# Tuning a nanobody against DNA gyrase subunit A

The target is subunit A of DNA gyrase, the enzyme that supercoils bacterial DNA, from Nocardioides sp. 616. The sequence may cover just one domain.

Target sequence: MRDRDSEISASAQLQLARDELLVVEAVEAAASNAHGVLDVLLTSSDAESAVEALQEQFGLTQIQAHVVMDMQFRRVTQIERRKFRERCEALIERIRDIEAQTHRS

Starting nanobody (VHH, 117 residues): EVQLVESGGGLVQTGGSLRLSCTASGSISSFFVMGWYRQVPGTQYELVAGIISYRFTRYEDSVKGRFTISRDNAKNTLYLQMNSLKPEDTGMYYCAGRSLGGTKLSWGQGTQVTVSS

In silico complex, binder last:
């Protein structure tokens, strides 16, 4: 059964998938190195400095660093980390599929 | 089931302004990606403006500098301020969002924007 999501243009689907991947990758990476992330925050003088340090030390974009600053601690549990890893893999495949469709047309 | 309801559409002359609102029945804070989509009948939905988390915005090139997406979690509302409207902005505008981990967008029912010459 089709839904409205399938009627979104390929370019909109691609941008949506890339935006979600940007967020999910940051959450997965931070949750997988929660001690390192917390150490950066605890040694930073303020939120702006922490955002900069996260970008430098973890190779995060500015958007991703803000996502990490706002993520819920529940995301670091073992089940949540696995879900986000799996989600990253699914999104990467989704982007690849959309790009293949766009290239052929 | 979070429901989204748009409002603020209407008929406006070229150069005019409208402000679209999208109110959620549940907490809007559960959506990590939200956006405004436009459809002209018989066409696909195009992403007009998007917002990641609470602060990072993206715009279709044709609306940059004229449209502003914003979100007010306290009012549980997503906005689209539309300025310097042009006839090609005409279409049905939908609010949509996806939670972290969701596989489908939650969609509103749409609000019509018509820009006359």
């Amino acid at each position: 059964m089709r839904d409205r999501d399938s009627e979104i243009s390929a370019s909109a689907q691609l941008q949506l998938a890339r935006d979600e991947l940007l967020v999910v990758e940051a959450v997965e990476a931070a949750a997988s190195n929660a001690h390192g992330v917390l150490d950066v925050l605890l040694t930073s003088s303020d939120a702006e400095s922490a955002v900069e340090a996260l970008q430098e030390q973890f190779g995060l974009t500015q958007i991703q660093a803000h996502v990490v600053m706002d993520m819920q601690f529940r995301r670091v549990t073992q089940i949540e980390r696995r879900k986000f890893r799996e989600r990253c893999e699914a999104l990467i495949e989704r982007i690849r599929d959309i790009e293949a469709q766009t290239h052929r047309s | 089931e979070v429901q989204l309801v748009e409002s603020g559409g209407g008929l406006v002359q070229t150069g005019g302004s409208l402000r679209l609102s999208c109110t959620a029945s549940g907490s809007i804070s559960s959506f990590f990606v939200m956006g405004w989509y436009r459809q002209v009948p018989g066409t696909q939905y195009e992403l007009v403006a998007g917002i990641i988390s609470y602060r990072f915005t993206r715009y279709e090139d044709s609306v940059k500098g004229r449209f502003t997406i914003s979100r007010d979690n306290a009012k549980n509302t997503l906005y689209l301020q539309m300025n310097s409207l042009k006839p090609e902005d005409t279409g049905m505008y939908y609010c949509a969002g996806r939670s972290l981990g969701g596989t489908k967008l939650s969609w509103g029912q749409g609000t019509q924007v018509t820009v006359s010459s």

The site is mostly helical. It includes the target's opening stretch from D3 to V27, a segment from Q62 to R75, and residues between E80 and R87. Numbering runs sequentially along each chain and follows no antibody scheme.

All structures and effects described here are computed, not measured. Each step mutates the nanobody and is compared with the working design, the best one so far.

## Step 1: G101D

G101, in CDR3, has no lasting contact with the target. What does an acidic side chain do here?

Result: Computed binding goes up, and G101D joins the working design. D101 forms salt bridges with target R74 and R75, which probably outweigh repulsion from the target's nearby E80. Elsewhere, binder F56 gains contact with target Q62, while binder V33 leaves target L16.

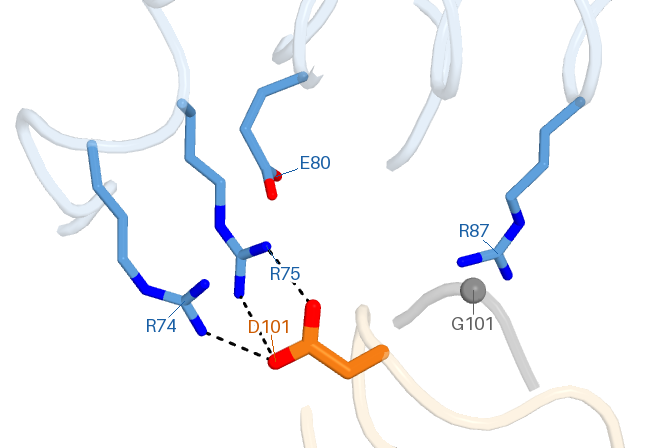
G101D with target R74, R75, E80 and R87; in close-ups the old side chain is gray, the new one orange and target residues blue. Throughout, dashed lines are the polar contacts of just the one model drawn; the text goes by what most predictions agree on, which may be fewer bonds.

## Step 2: F56Y

F56, in CDR2, rests against target Q62, I63 and H66. Does a hydroxyl on its ring matter?

Result: The variant scores about level, so F56 stays. Y56 keeps I63 and H66 and hydrogen-bonds to the latter, but loses Q62. The gain and loss may cancel.

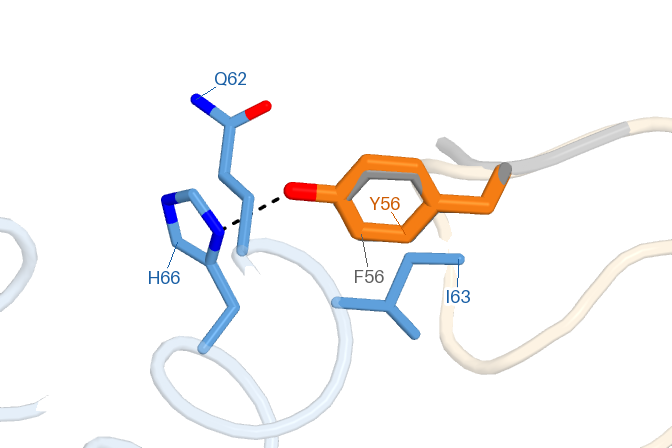
F56Y with target Q62, I63 and H66.

## Step 3: L105G

L105, in CDR3, lies against target D5 and L16, and its backbone hydrogen-bonds to D5. What happens without the side chain?

Result: Computed binding drops sharply, and L105 is kept. G105 holds no stable contact, not even the backbone bond. Leucine probably both covers the hydrophobic L16 and positions the main chain. A new salt bridge from binder R55 to target D70 does not make up the difference.

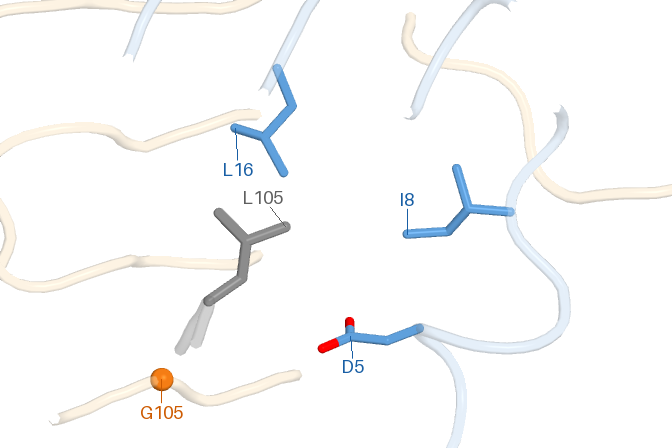
L105G with target D5, I8 and L16.

## Step 4: F32Y+R58Y

F32, in CDR1, touches target E20 and V23. R58, in CDR2, lies along target Q15 and D19 and salt-bridges to D19. How do two tyrosines fare?

Result: Computed binding is essentially unchanged, and neither is adopted. Y32 retains only V23. Y58 keeps both neighbors and hydrogen-bonds to D19, which may stand in for the salt bridge.

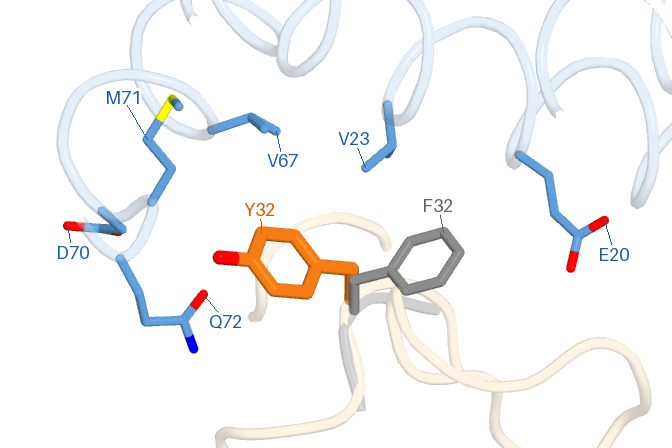
F32Y with target E20, V23, V67, D70, M71 and Q72.

## Step 5: I52L

I52, in CDR2, sits against target D19. Does moving the branch point of this side chain make a difference?

Result: The score hardly moves, and I52 remains. L52 reaches target V23 and I63 as well as D19, yet the wider contact brings no predicted benefit. Either large aliphatic residue seems to fit here.

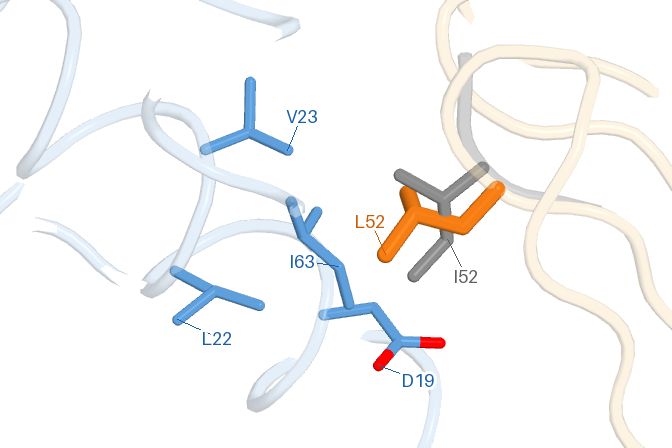
I52L with target D19, L22, V23 and I63.

## Step 6: F32K

The binder's F32 ring meets target E20 and V23. What if a flexible, positive side chain replaces it?

Result: This variant ties with the working design and is set aside. K32 touches V23, presumably through its hydrocarbon stem, but forms no salt bridge with E20. An aromatic ring appears optional here.

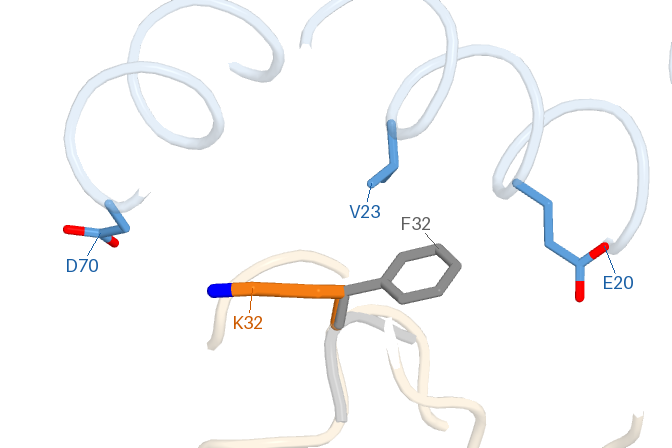
F32K with target E20, V23 and D70.

## Step 7: F56W+L105I

F56 contacts target Q62, I63 and H66, while L105 holds target D5 and L16. How does a larger ring combine with a leucine isomer?

Result: The pair scores far below the working design and is discarded. W56 keeps only I63, I105 just grazes D5, and binder R98 loses its salt bridge to target E20. The losses at 105 recall step 3 and suggest that leucine's shape matters, though either mutation could contribute.

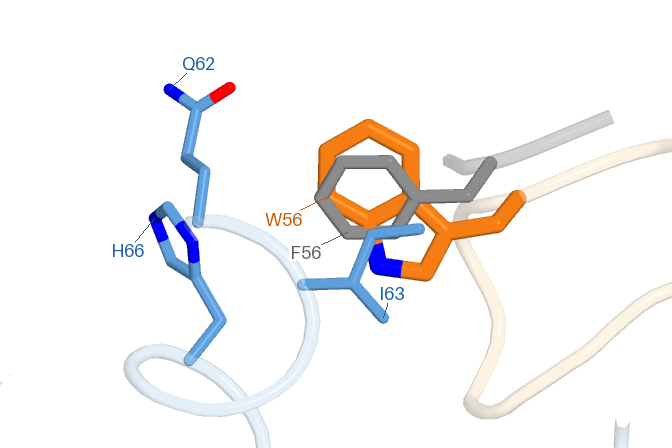
F56W with target Q62, I63 and H66.

## Step 8: F32V+R55Y

F32 borders target E20 and V23. R55, in CDR2, leans on target H66 and hydrogen-bonds to it. What follows from shrinking one and making the other aromatic?

Result: Computed binding holds steady, and the working design stands. V32 still reaches V23, while Y55 has no persistent partner. The R55 contact with H66 therefore seems dispensable, though a new backbone bond from binder G102 to target R87 may compensate.

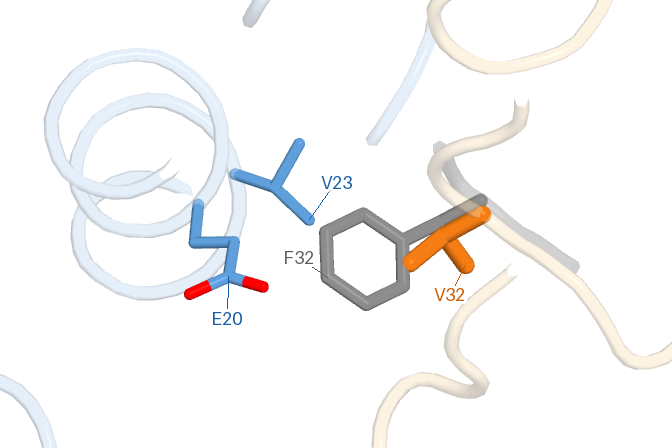
F32V with target E20 and V23.

## Step 9: K104P

K104, in CDR3, only brushes target D3 and D5. What does proline do in this spot?

Result: Computed binding goes down, so K104 stays. P104 skims D5, and binder F56 loses target Q62, small changes that hardly explain the outcome. Proline may constrain the backbone beside L105, or the positive charge may be missed near these acidic residues.

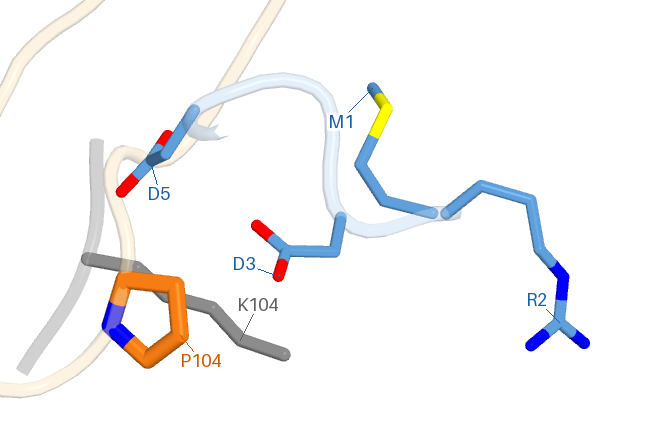
K104P with target M1, R2, D3 and D5.

## Step 10: F56W+L100S

F56 sits on target Q62, I63 and H66, and L100, in CDR3, nestles against target R75 and F84. How do tryptophan and a small polar residue perform?

Result: The variant scores below the working design and is dropped. W56 keeps I63 and H66. S100 hydrogen-bonds to R75 but gives up F84, and binder D101 loses both salt bridges. Leucine may brace this loop, although the effect of F56W cannot be separated out.

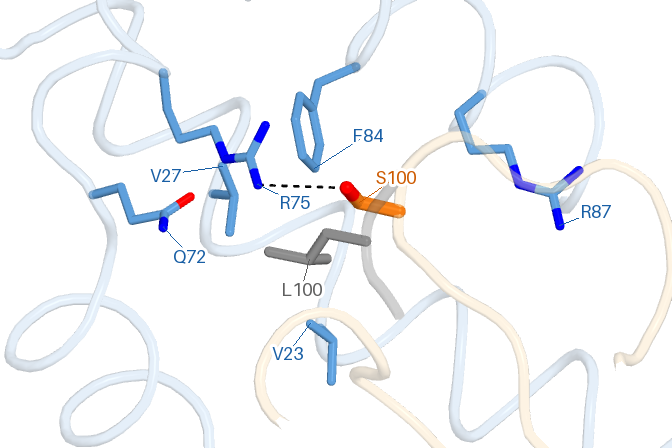
L100S with target V23, V27, Q72, R75, F84 and R87.

## Step 11: F32M+I52N

F32 contacts target E20 and V23, and I52 contacts target D19. What comes of methionine at the first and an amide at the second?

Result: Down goes computed binding, and neither mutation is kept. M32 adds V24 to its partners, but N52 leaves D19 and scarcely reaches target I63. Since position 32 has tolerated varied side chains, lost hydrophobic bulk at 52 is the likelier cause, though unproven.

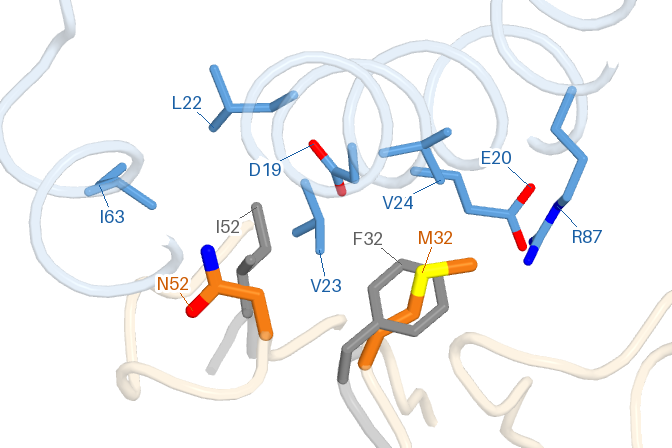
F32M+I52N with target D19, E20, L22, V23, V24, I63 and R87.

## Step 12: L105K

L105 touches both the acidic D5 and the nonpolar L16 of the target. How does lysine suit this mixed setting?

Result: It scores below leucine, which stays. K105 salt-bridges to D5 but loses L16 and the backbone hydrogen bond, and binder D101 lets go of target R74. All three replacements at 105 forfeit L16 and that bond, suggesting that fit counts for more than charge.

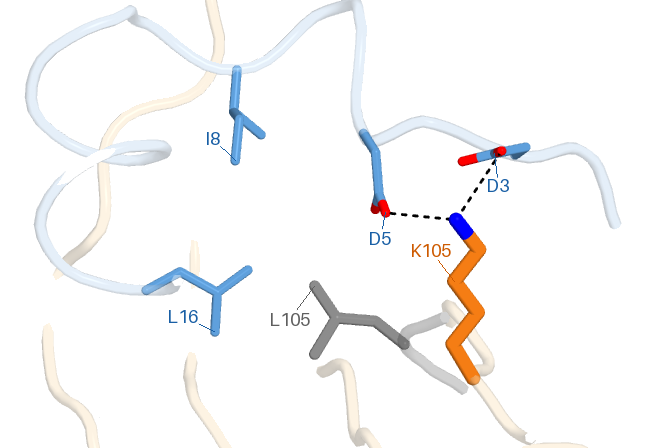
L105K with target D3, D5, I8 and L16.

## Step 13: I52T+R55K

I52 adjoins target D19, and R55 touches and hydrogen-bonds to target H66. What do two shorter side chains do to CDR2?

Result: Computed binding falls steeply, and the pair is rejected. The nanobody shifts on the target: T52 only grazes V23, K55 has no regular contact, and binder R98 loses its salt bridge to target D5. Steps 8 and 11 point toward position 52 as the cause, but neither mutation is tested alone.

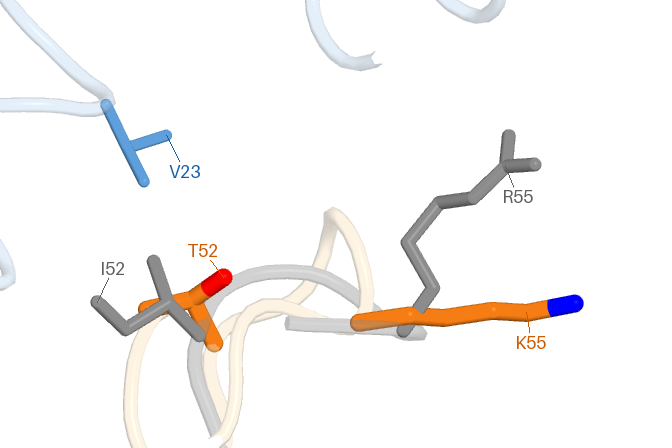
I52T+R55K with target V23, the old binder superimposed on the new pose.

## Step 14: F32Y+R98K

F32 lies against target E20 and V23. R98, in CDR3, salt-bridges to target D5 and E20 but also sits near the positive target R87. How do tyrosine and lysine compare?

Result: The pair scores above the working design, and both mutations are carried forward. Y32 keeps V23 and hydrogen-bonds to target Q72. K98 retains the E20 bridge, gives up D5 and is no longer close to R87. The new bond, reduced repulsion or both may be responsible. F32Y brought no gain alongside R58Y, but R98K is never tried alone, so the credit stays with the pair.

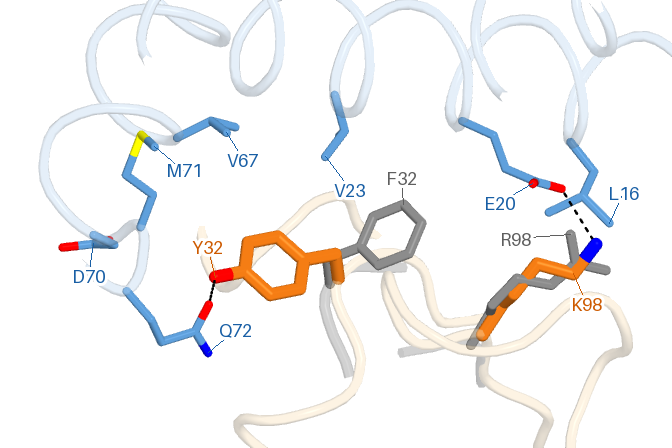
F32Y+R98K with target L16, E20, V23, V67, D70, M71 and Q72.

## Step 15: Y54N+R55Y

In the updated working design, Y54 in CDR2 lightly touches target D70, and R55 rests on target H66. What if the aromatic ring moves along by one position?

Result: There is no clear change in computed binding, and the pair is left out. N54 makes no lasting contact, while Y55 lies against H66. Binder F56 loses H66 and binder R58 loosens against target D19, so the contacts seem to be rearranged without net gain.

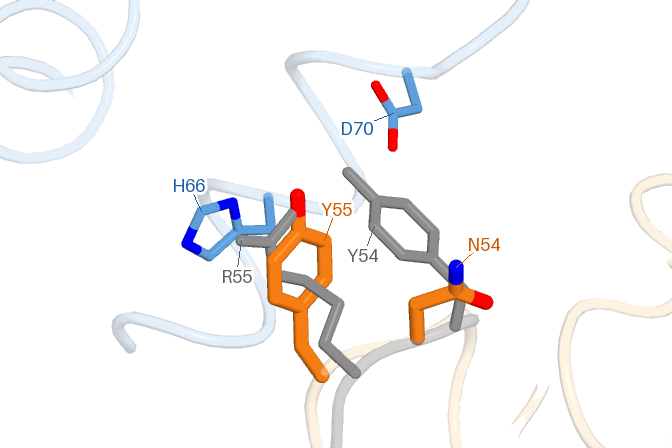
Y54N+R55Y with target H66 and D70.

## Step 16: I52L+R58Y

I52 now touches target D19 and I63, while R58 contacts target Q15 and salt-bridges to D19. Each mutation has appeared in a variant that scored level. How do they behave together?

Result: Together they score below the working design, which is retained. L52 contacts D19, V23 and I63, but Y58 keeps only Q15. Unlike in step 4, no hydrogen bond replaces the D19 salt bridge, which may explain the decline. The background has also changed since then.

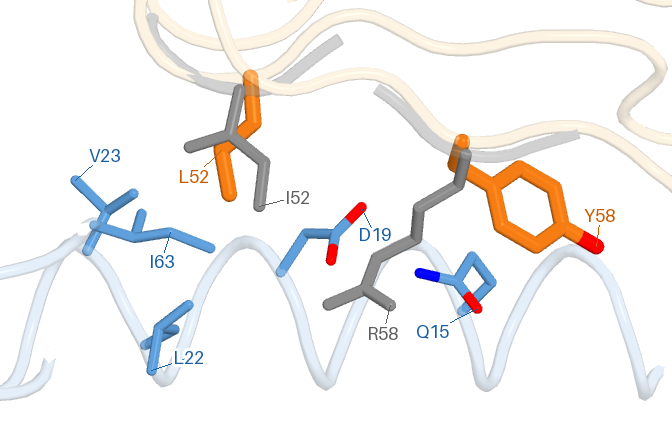
I52L+R58Y with target Q15, D19, L22, V23 and I63.

## Step 17: F56Y+K104R

F56 rests on target I63 and H66, and K104 sits at the edge of target D3 and D5. What do two conservative swaps achieve?

Result: Computed binding stays about where it was, and neither is adopted. Y56 keeps I63 and again hydrogen-bonds to H66, while R104 is as loosely engaged as lysine. Both positions seem to accept a close chemical relative.

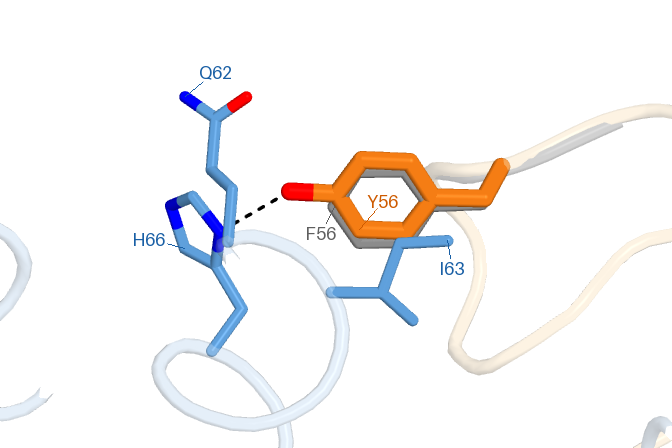
F56Y with target Q62, I63 and H66.

## What this target wants from a binder

The best design, from step 14, carries F32Y+R98K+G101D. It scores far above the starting nanobody, and its interface is predicted with confidence.

Final sequence: EVQLVESGGGLVQTGGSLRLSCTASGSISSFYVMGWYRQVPGTQYELVAGIISYRFTRYEDSVKGRFTISRDNAKNTLYLQMNSLKPEDTGMYYCAGKSLDGTKLSWGQGTQVTVSS

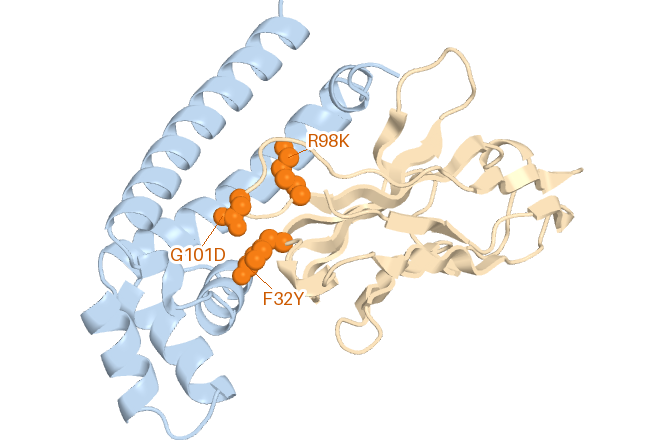
The whole final complex, with the target pale blue, the binder pale orange and side chains that differ from the start as orange spheres.

In the model, the nanobody framework carries much of the interface. Binder Y37, Q44, Y45, E46, L47, Y94, W107 and G108 grip the target between R4 and Q15, with Y45 making backbone hydrogen bonds to target E7 and S9. None is mutated here, so their preferences are untested.

In CDR3, the predictions favor aspartate at 101, facing target R74, R75 and K83, and leucine at 105, against target D5 and L16. Less certainly, they favor leucine at 100, beside target V27, R75 and F84. Lysine at 98, bridging to target E20, is favored together with tyrosine at 32, which meets target V23 and Q72.

In CDR2, they lean toward isoleucine or leucine at 52, phenylalanine or tyrosine at 56 against target I63 and H66, and a residue at 58 that bonds to target D19, as arginine does. Positions 54 and 55 appear more forgiving, as does 32 in CDR1.

The predictions argue against glycine or lysine at 105 and proline at 104. Isoleucine at 105, small polar residues at 52 or 100, and tryptophan at 56 are also suspect, though each appears only in paired mutations. An extra hydrogen bond or salt bridge is not expected to help when it costs a well-fitted hydrophobic contact.